An arginine on one of the target's strands is the landmark of this site, offering an antibody both a positive charge and a long side chain to lean against. The target is a hydrolase from Bacteroidota, or possibly one domain of it, and the binder is an antibody Fv.

Target sequence: MILIGPKIDLTFTRSLFLSTLIQYNNQINNINMNVRFQWRFAPASDLFIVYTDNYYADLLRSKGSALVLKATYWLNL

Starting design: VH: QVQLVESGGGLVQPGGSLRLSCAASGLTISSDDMNWVRQAPGKGLEWVSVIWVGGPIFYADSVKGRFTISRHNSKNTLYLEMNSLRPEDTAVYYCARTPLYSPTVMDVWGQGTTVTVSS VL: DIQLTQSPSSLSASVGDRVTITCQASQDIGDYLNWYQQKPGKAPKLLIYDATTLQTGVPSRFSASGSGTDFTFTISSLQPEDIATYYCQHINFFGNFPATFGGGTKVEIK

Structure prediction before any mutation:
Amino acid sequence: MILIGPKIDLTFTRSLFLSTLIQYNNQINNINMNVRFQWRFAPASDLFIVYTDNYYADLLRSKGSALVLKATYWLNL
Amino acid sequence: QVQLVESGGGLVQPGGSLRLSCAASGLTISSDDMNWVRQAPGKGLEWVSVIWVGGPIFYADSVKGRFTISRHNSKNTLYLEMNSLRPEDTAVYYCARTPLYSPTVMDVWGQGTTVTVSS
Amino acid sequence: DIQLTQSPSSLSASVGDRVTITCQASQDIGDYLNWYQQKPGKAPKLLIYDATTLQTGVPSRFSASGSGTDFTFTISSLQPEDIATYYCQHINFFGNFPATFGGGTKVEIK
Repeated sequence: MILIGPKIDLTFTRSLFLSTLIQYNNQINNINMNVRFQWRFAPASDLFIVYTDNYYADLLRSKGSALVLKATYWLNL
Repeated sequence: QVQLVESGGGLVQPGGSLRLSCAASGLTISSDDMNWVRQAPGKGLEWVSVIWVGGPIFYADSVKGRFTISRHNSKNTLYLEMNSLRPEDTAVYYCARTPLYSPTVMDVWGQGTTVTVSS
Repeated sequence: DIQLTQSPSSLSASVGDRVTITCQASQDIGDYLNWYQQKPGKAPKLLIYDATTLQTGVPSRFSASGSGTDFTFTISSLQPEDIATYYCQHINFFGNFPATFGGGTKVEIK
């Protein structure tokens, strides 16, 4: 089994993060690209963005991609 | 109603193999990050592995190369394939969800399944 | 590698007592620290996330504070149903493989 994934994590503040991962898995013939973004813009309130793309490792042909966006807001009084 | 149910635990000899299952209901297993966490008898919690939304996989160093996490989306089931088992792998194994909307927590846990590695 | 050190490892207190548990991180983890309750024979249950935020449905007698490296969990008035082991945990959005639990604190009633 070969599972190799260089990952870059950027912490701009304690509330603002970006991660980029490229992971190769030879058991399933796959390269994944995964980008995760988090911004805590208020107490208990976050914006999450996840982008992911998968490729056949031997052909470098896309299997499919997804973009997920989530926002939460917690109301304080 | 969100629920995780583990199964597949049992008694196995050192060097043996076992596959754990975690069946999900009330959530789609491919939409969240899914973890395995274990607890040896009388000991604390130890993270084992995670599979992220989109497929990236990570392992604890203690199990890397011996354990394989996977999921089957149409069965809505998470798996842990355990090979080259050692006595120190004896534990209750839990599956736990890290929701994509709050990726810093494990908010839903199964009841656990027991793995005993002994002669 | 982040390590979490909980103190004490166990304690006994009377019903109605204020109980305080500490968790110290080996490096600055911001506010990314969670607290779990595990009753005997049961799975862990999330009580508090992001250092201070109470999970929905958790009684208000549970609270927590801290940031950086020093974190505190408090039960303001211990109840019989609070007999459990409590764990702190760190997991950040990007480093799921350094998901780390503290050693646990067993809480008993005198």

Every structure and every effect on binding described here is predicted by computation, and none is measured. Numbering is sequential along each chain. Antibody residues are labelled VH or VL, and unlabelled residues belong to the target.

That arginine is Arg36. In the starting model it forms a salt bridge with VH Asp33 and contacts VH Trp52, VL Phe93 and VL Phe94. Around it, CDR-H2 covers Leu21, Asn32 and Asn34, CDR-H3 reaches Phe48 and Lys70, and VL faces Arg14, Phe17 and Arg40. Each trial is compared with the baseline, the best design so far.

## Trial 1: CDR-H2

VH Gly54Pro + VH Phe58Tyr is predicted to be deleterious. In the baseline, the VH Gly54 backbone hydrogen-bonds to Asn32 and Asn54, and VH Phe58 rests against Leu21. The variant cannot be placed reliably on the target, so its contacts are unknown. Proline restricts the backbone and lacks an amide hydrogen, which could disturb this loop, but the tyrosine's added hydroxyl may also matter.

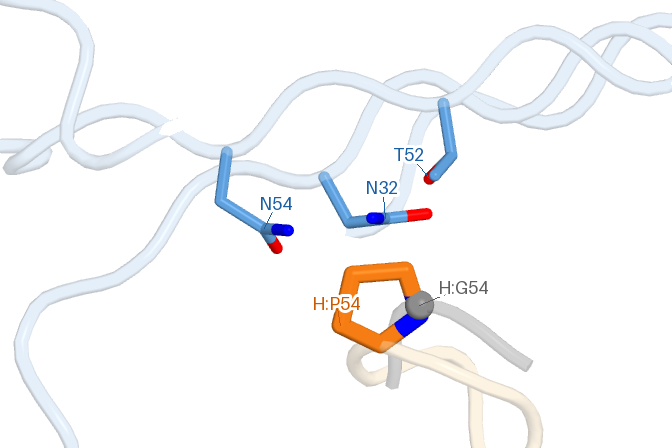
VH Gly54Pro near Asn32, Thr52 and Asn54, with the old side chain gray, the new one orange and target residues blue, as in all close-ups. Here and below, any dashes link polar atoms that lie close in one sampled model; a bond that most other predictions lack is treated as absent in the text.

## Trial 2: CDR-H2 and CDR-H3

VH Pro56Glu + VH Tyr101Arg gives a poorer predicted binder. VH Pro56 normally sits against Leu21, Asn32 and Asn34, and VH Tyr101 lies along Lys70. No trustworthy arrangement emerges for the variant. Plausibly a charge is unwelcome beside the leucine, or the arginine is repelled by the lysine.

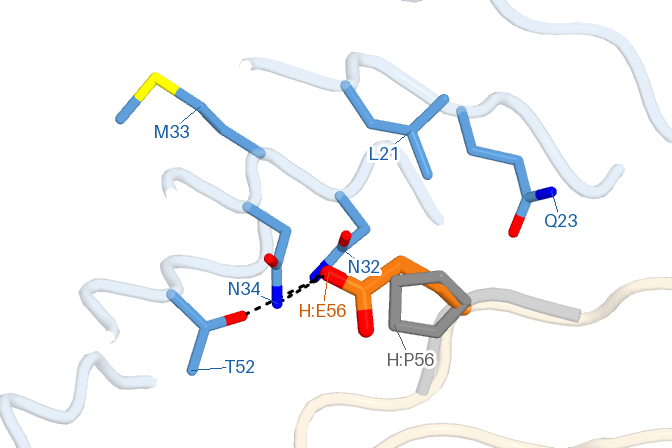
VH Pro56Glu with Leu21, Gln23, Asn32 and Asn34.

## Trial 3: CDR-L1

VL Gly30Asp is predicted to be neutral. Glycine only grazes Arg14, and so does aspartate. The charges are complementary, but no salt bridge forms in this model, and the starting design remains the baseline.

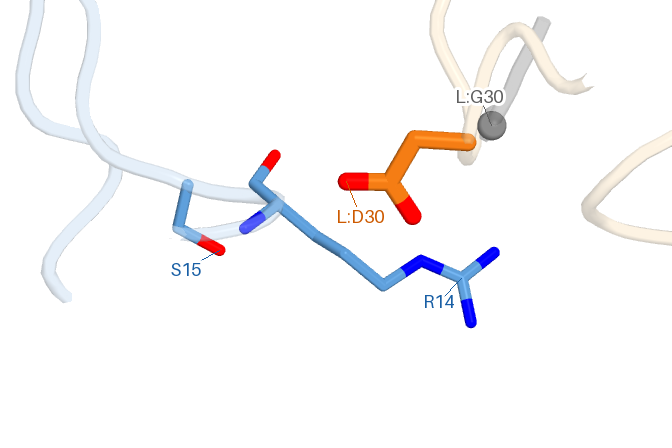
VL Gly30Asp beside Arg14 and Ser15.

## Trial 4: VH positions 56 and 101

With VH Pro56Phe + VH Tyr101Trp, the antibody is predicted to bind more weakly. The model is again too uncertain to show what replaces the contacts with Leu21, Asn32, Asn34 and Lys70. Both charged and bulkier aromatic pairs fare poorly here, suggesting that at least one original ring matters for its shape.

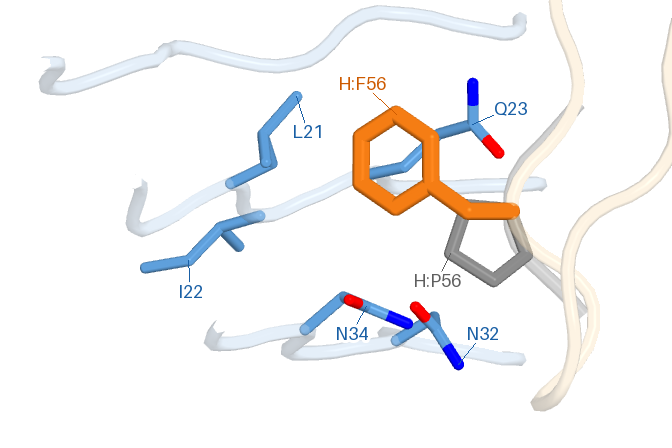
VH Pro56Phe with Leu21, Gln23, Asn32 and Asn34.

## Trial 5: CDR-H3 and CDR-L1

VH Leu100Ser + VL Tyr32Lys leaves predicted binding about the same. VH position 100 trades nonpolar contact with Val50 and Val68 for a hydrogen bond to Lys70. VL position 32 gives up Phe17 and brings a positive charge close to Arg40. The new bond may offset the losses, but neither change is kept.

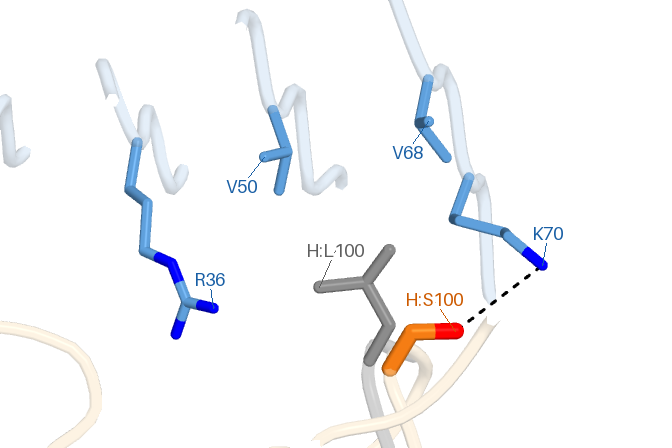
VH Leu100Ser among Arg36, Val50, Val68 and Lys70.

## Trial 6: CDR-H2 and CDR-L2

VH Val53Ile + VL Asp50Tyr is predicted to be beneficial. The isoleucine keeps valine's backbone hydrogen bond to Asn34. The tyrosine gives up a salt bridge to Arg40 but still lies against that residue, while reaching Ala44 and hydrogen-bonding to Asp46. VL Thr53 also gains contact with Trp74.

A ring with a hydroxyl may suit this mixed surface better than a carboxylate near the acidic Asp46, although the two changes cannot be credited separately. Both enter the baseline.

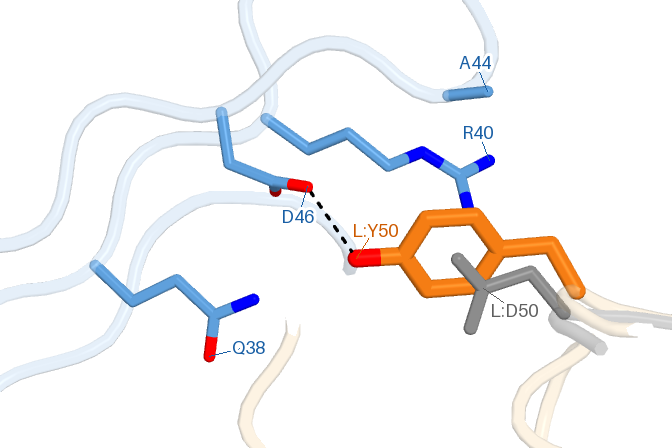
VL Asp50Tyr with Gln38, Arg40, Ala44 and Asp46.

## Trial 7: VL position 30

VL Gly30Asp, made on the new baseline, yields a better predicted binder and is carried forward. Both residues again only brush Arg14, so the contacts do not explain the gain. Longer-range attraction to the arginine is one possibility. The contrast with trial 3 suggests that a change's value can depend on the rest of the design.

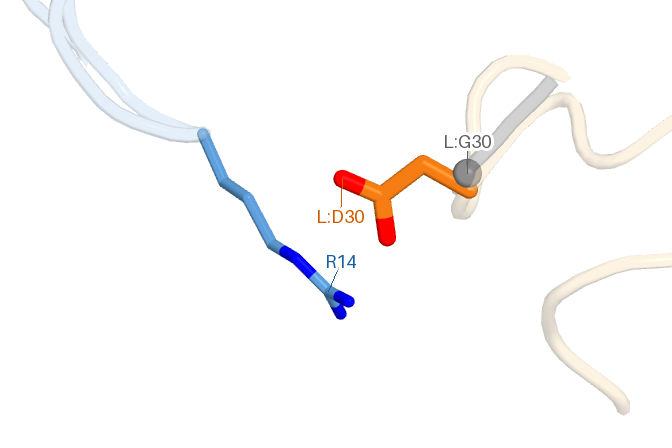
VL Gly30Asp beside Arg14.

## Trial 8: CDR-H3 and CDR-L3

VH Pro103Ala + VL Phe93Ile is predicted to bind much more tightly. VH position 103 leaves Phe48 and now only skims Asp46. In the baseline, VL Phe93 spreads across Phe17, Leu18, Arg36, Phe37, Gln38 and Phe48, whereas isoleucine retains just Phe17. VL Phe94 also loses Thr11.

These losses do not account for the improvement. Smaller side chains may relieve crowding, or removing proline may let CDR-H3 settle differently. Both changes join the baseline.

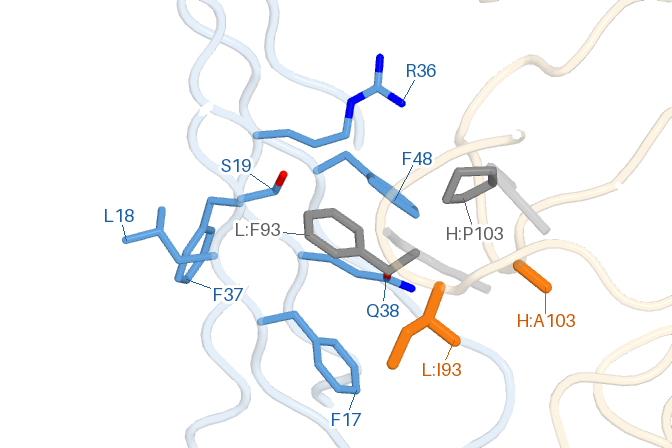
VL Phe93Ile + VH Pro103Ala with Phe17, Leu18, Arg36, Gln38 and Phe48.

## Trial 9: VH positions 55 and 102

VH Gly55Val + VH Ser102Thr is predicted to be strongly deleterious. In the baseline, VH Ser102 hydrogen-bonds to Asp46 and the Ala44 backbone. Threonine makes neither bond despite its hydroxyl, and only grazes Phe48 and Thr72. Where VH Gly55 skims Gln23, valine adds faint contacts with Ile28, Asn30, Asn32 and Asn54, while neighbouring VH Gly54 loses its backbone bonds to Asn32 and Asn54. Branching close to the backbone may be awkward in either loop.

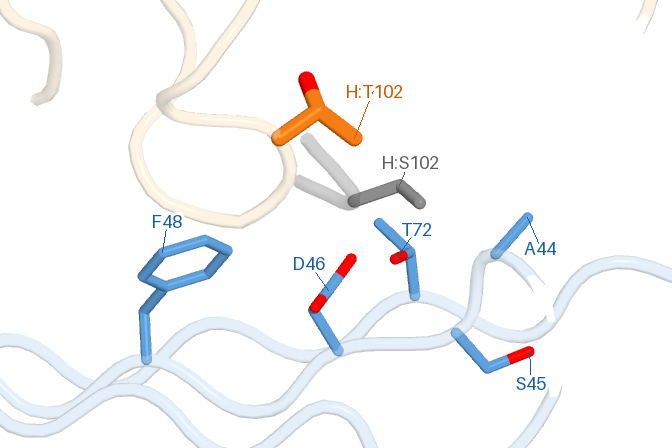
VH Ser102Thr near Ala44, Asp46, Phe48 and Thr72.

## Trial 10: CDR-H2 and CDR-L1

A far poorer predicted binder results from VH Ile57Val + VL Tyr32Pro. Valine preserves the contact with Leu3 and the backbone bond to Gln23. Proline, however, loses the tyrosine's contact with Phe17 and its hydrogen bonds to Arg40 and the Arg14 backbone. The VL Asp31 salt bridge to Arg40, the VH Pro99 backbone bond to Lys70 and the close fit of VL Tyr50 against Asp46 also go.

This pattern points toward the proline without isolating it. Since lysine was tolerated here in trial 5, on an earlier baseline, backbone distortion may matter more than losing the ring.

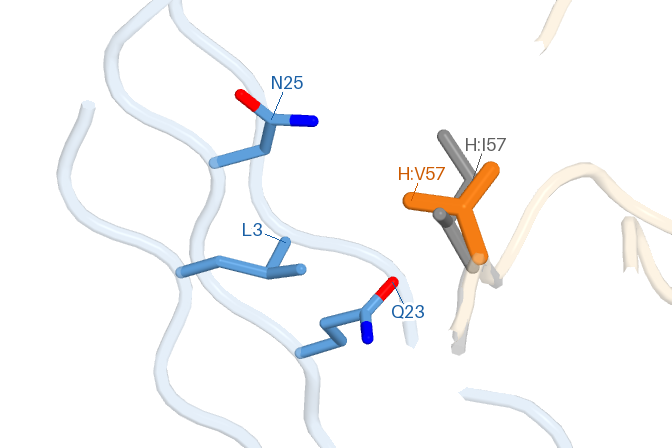
VH Ile57Val with Leu3, Gln23 and Asn25.

## Trial 11: CDR-H1

The predicted effect of VH Ser31Asn is neutral, and serine stays. Either residue hydrogen-bonds to Lys70 through its backbone, which probably explains why exchanging these small polar side chains matters little.

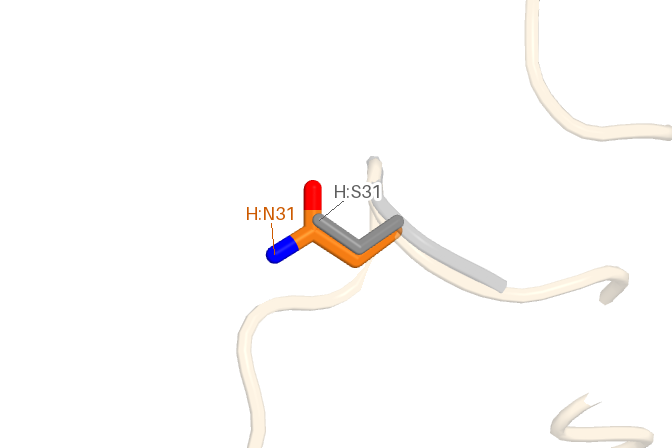
VH Ser31Asn, with no target residue close enough to be drawn.

## Trial 12: VH position 102

VH Ser102Leu is predicted to bind far more weakly. Leucine cannot make serine's hydrogen bonds to Ala44 and Asp46, and only brushes the latter. The bonds from VH Pro99 to Lys70 and from VL Tyr32 to Arg14 disappear too. New contacts of VH Leu100 with Val68 and Lys70, and of VH Ala103 with Phe48, do not compensate. This single change isolates the position, and suggests that a small hydroxyl side chain anchors CDR-H3.

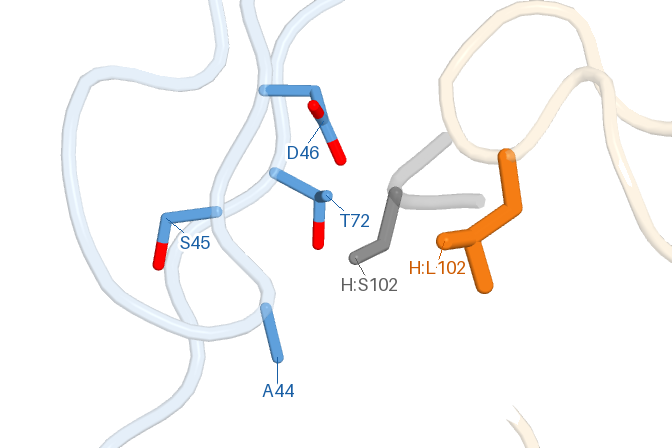
VH Ser102Leu near Ala44, Ser45, Asp46 and Thr72.

## Trial 13: VL position 30

VL Asp30Asn is predicted to be deleterious. In the current baseline, the aspartate lies against Arg14 and forms a salt bridge with it, whereas asparagine holds no lasting target contact. VH Tyr101 also loses its backbone bond to Thr72, while VH Tyr59 gains Met1. Because aspartate and asparagine are nearly the same shape, the charge is the likely difference.

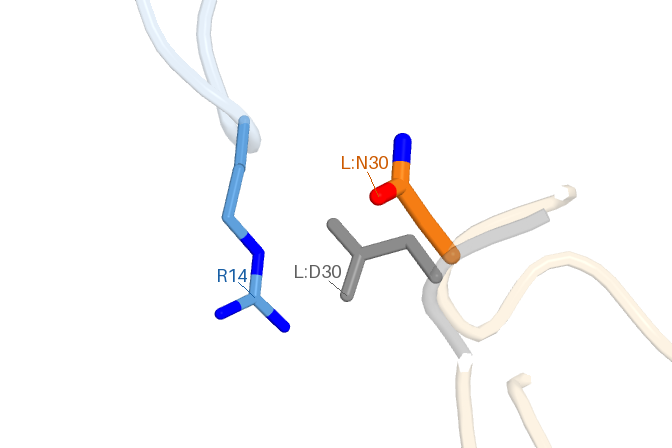
VL Asp30Asn beside Arg14.

## Trial 14: CDR-H3 and CDR-L1

VH Ser102Arg + VL Asp31Tyr makes a much poorer predicted binder. Arginine forfeits serine's bonds and finds no stable partner, even in the acidic Asp46. The tyrosine lies against Arg40 and hydrogen-bonds to it, but the salt bridge is gone.

Backbone bonds from CDR-H3 to Lys70 and Thr72 are lost, as is the VH Ile53 contact with Val68, despite new contacts with Met1, Phe48 and Lys70. The result fits a need for serine at VH position 102, though the lost charge may contribute.

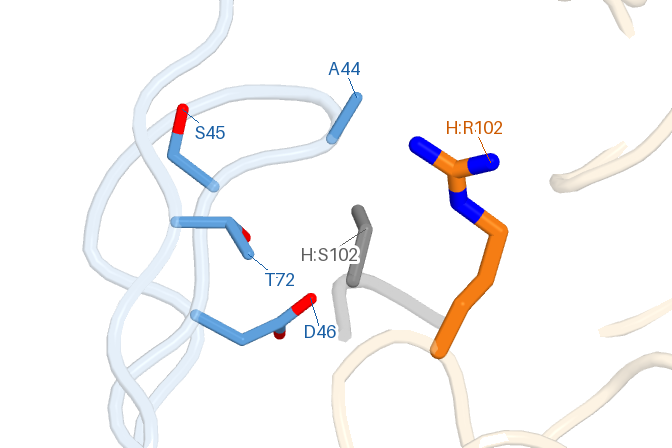
VH Ser102Arg near Ala44, Ser45, Asp46 and Thr72.

## Trial 15: CDR-H2 and CDR-L3

For VH Ile53Ser + VL Ile93Pro, the prediction is much weaker binding. VH Ile53 touches Val68 in this baseline as well as bonding to Asn34, and serine loses both, merely skimming Asn34 and Arg36. Proline keeps the Phe17 contact. VH Leu100 gains Val50, Val68 and Lys70, but CDR-H3 loses backbone bonds to Lys70 and Thr72, and VL Tyr32 loses its bond to Arg40. Reduced nonpolar bulk or a stiffened CDR-L3 could be responsible.

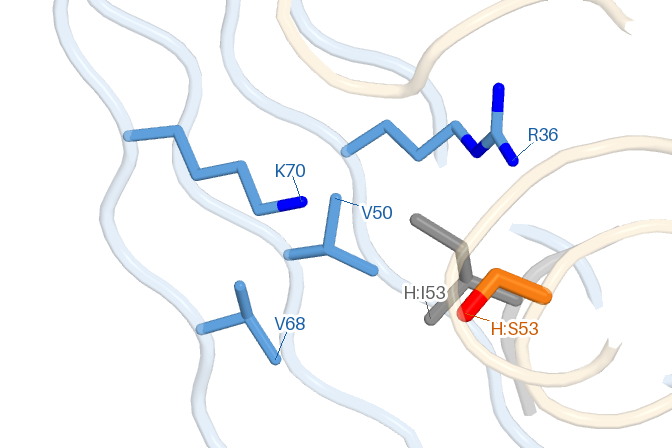
VH Ile53Ser among Arg36, Val50, Val68 and Lys70.

## Trial 16: CDR-H1 and CDR-H2

VH Ser31Glu + VH Ile53Asn is predicted to be highly deleterious. Glutamate loses the backbone bond to Lys70 and only grazes that residue, despite their opposite charges. Asparagine keeps the bond to Asn34 but leaves Val68. VH Leu100 gains Val50 and Val68, and VH Tyr59 gains Met1, while VH Pro99, VL Tyr32 and VL Ile93 lose their links to Lys70, Arg40 and Phe17, respectively. Together with trial 15, this suggests a nonpolar preference at VH position 53, though neither trial tests it alone.

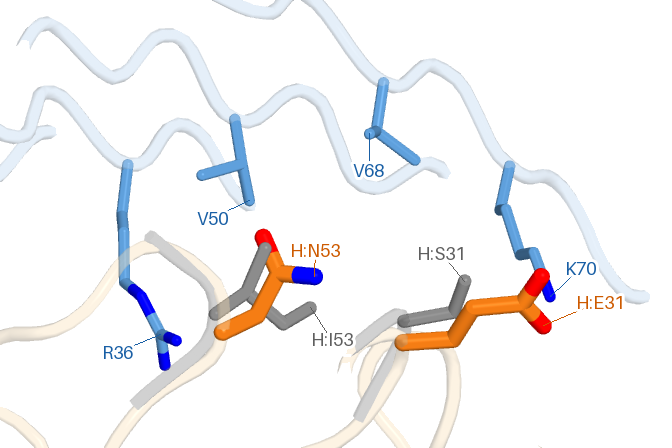
VH Ile53Asn + VH Ser31Glu with Arg36, Val50, Val68 and Lys70.

## What the predictions favor

The best design is the baseline reached in trial 8, carrying VH Val53Ile + VH Pro103Ala + VL Gly30Asp + VL Asp50Tyr + VL Phe93Ile. It is predicted to bind much more tightly than the starting design, and its interface is modelled with confidence.

Final design: VH: QVQLVESGGGLVQPGGSLRLSCAASGLTISSDDMNWVRQAPGKGLEWVSVIWIGGPIFYADSVKGRFTISRHNSKNTLYLEMNSLRPEDTAVYYCARTPLYSATVMDVWGQGTTVTVSS VL: DIQLTQSPSSLSASVGDRVTITCQASQDIDDYLNWYQQKPGKAPKLLIYYATTLQTGVPSRFSASGSGTDFTFTISSLQPEDIATYYCQHINIFGNFPATFGGGTKVEIK

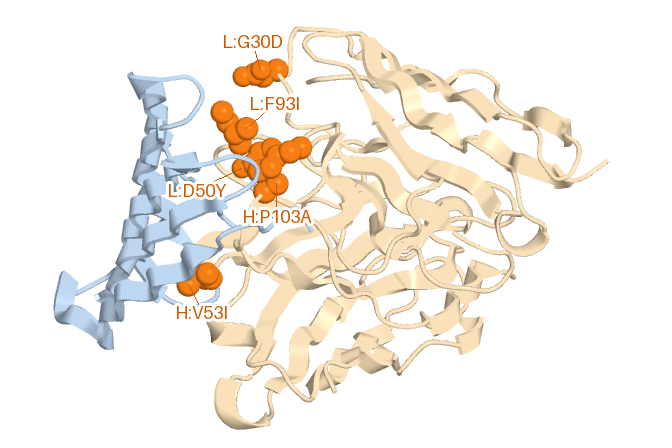
The final complex, with the target pale blue, the binder pale orange and side chains that differ from the start shown as orange spheres.

The predictions favor acidic residues facing the target's positive charges: VH Asp32 at Lys70, VH Asp33 at Arg36, VL Asp30 at Arg14 and VL Asp31 at Arg40. Of these, only VL Asp30 is tested alone. Near Asp46 they favor hydroxyl groups, above all the small VH Ser102, and probably VL Tyr50, whose ring also covers Arg40 and Ala44.

Nonpolar and aromatic side chains carry much of the rest. VH Trp52, VH Pro56 and VH Phe58 cover Leu21, VH Ile53 meets Val68, and VL Tyr32, VL Ile93 and VL Phe94 gather around Phe17. VH Gly54 and VH Gly55 appear best left as glycines, preserving backbone bonds to Asn32 and Asn54, and the compact pairing of VH Ala103 with VL Ile93 is preferred to the original.

The clearest things to avoid are a larger side chain at VH position 102 and loss of the charge at VL position 30. Paired changes also argue against polar residues at VH position 53, new prolines in the contacting loops, and charged or bulkier replacements at VH positions 56 and 101.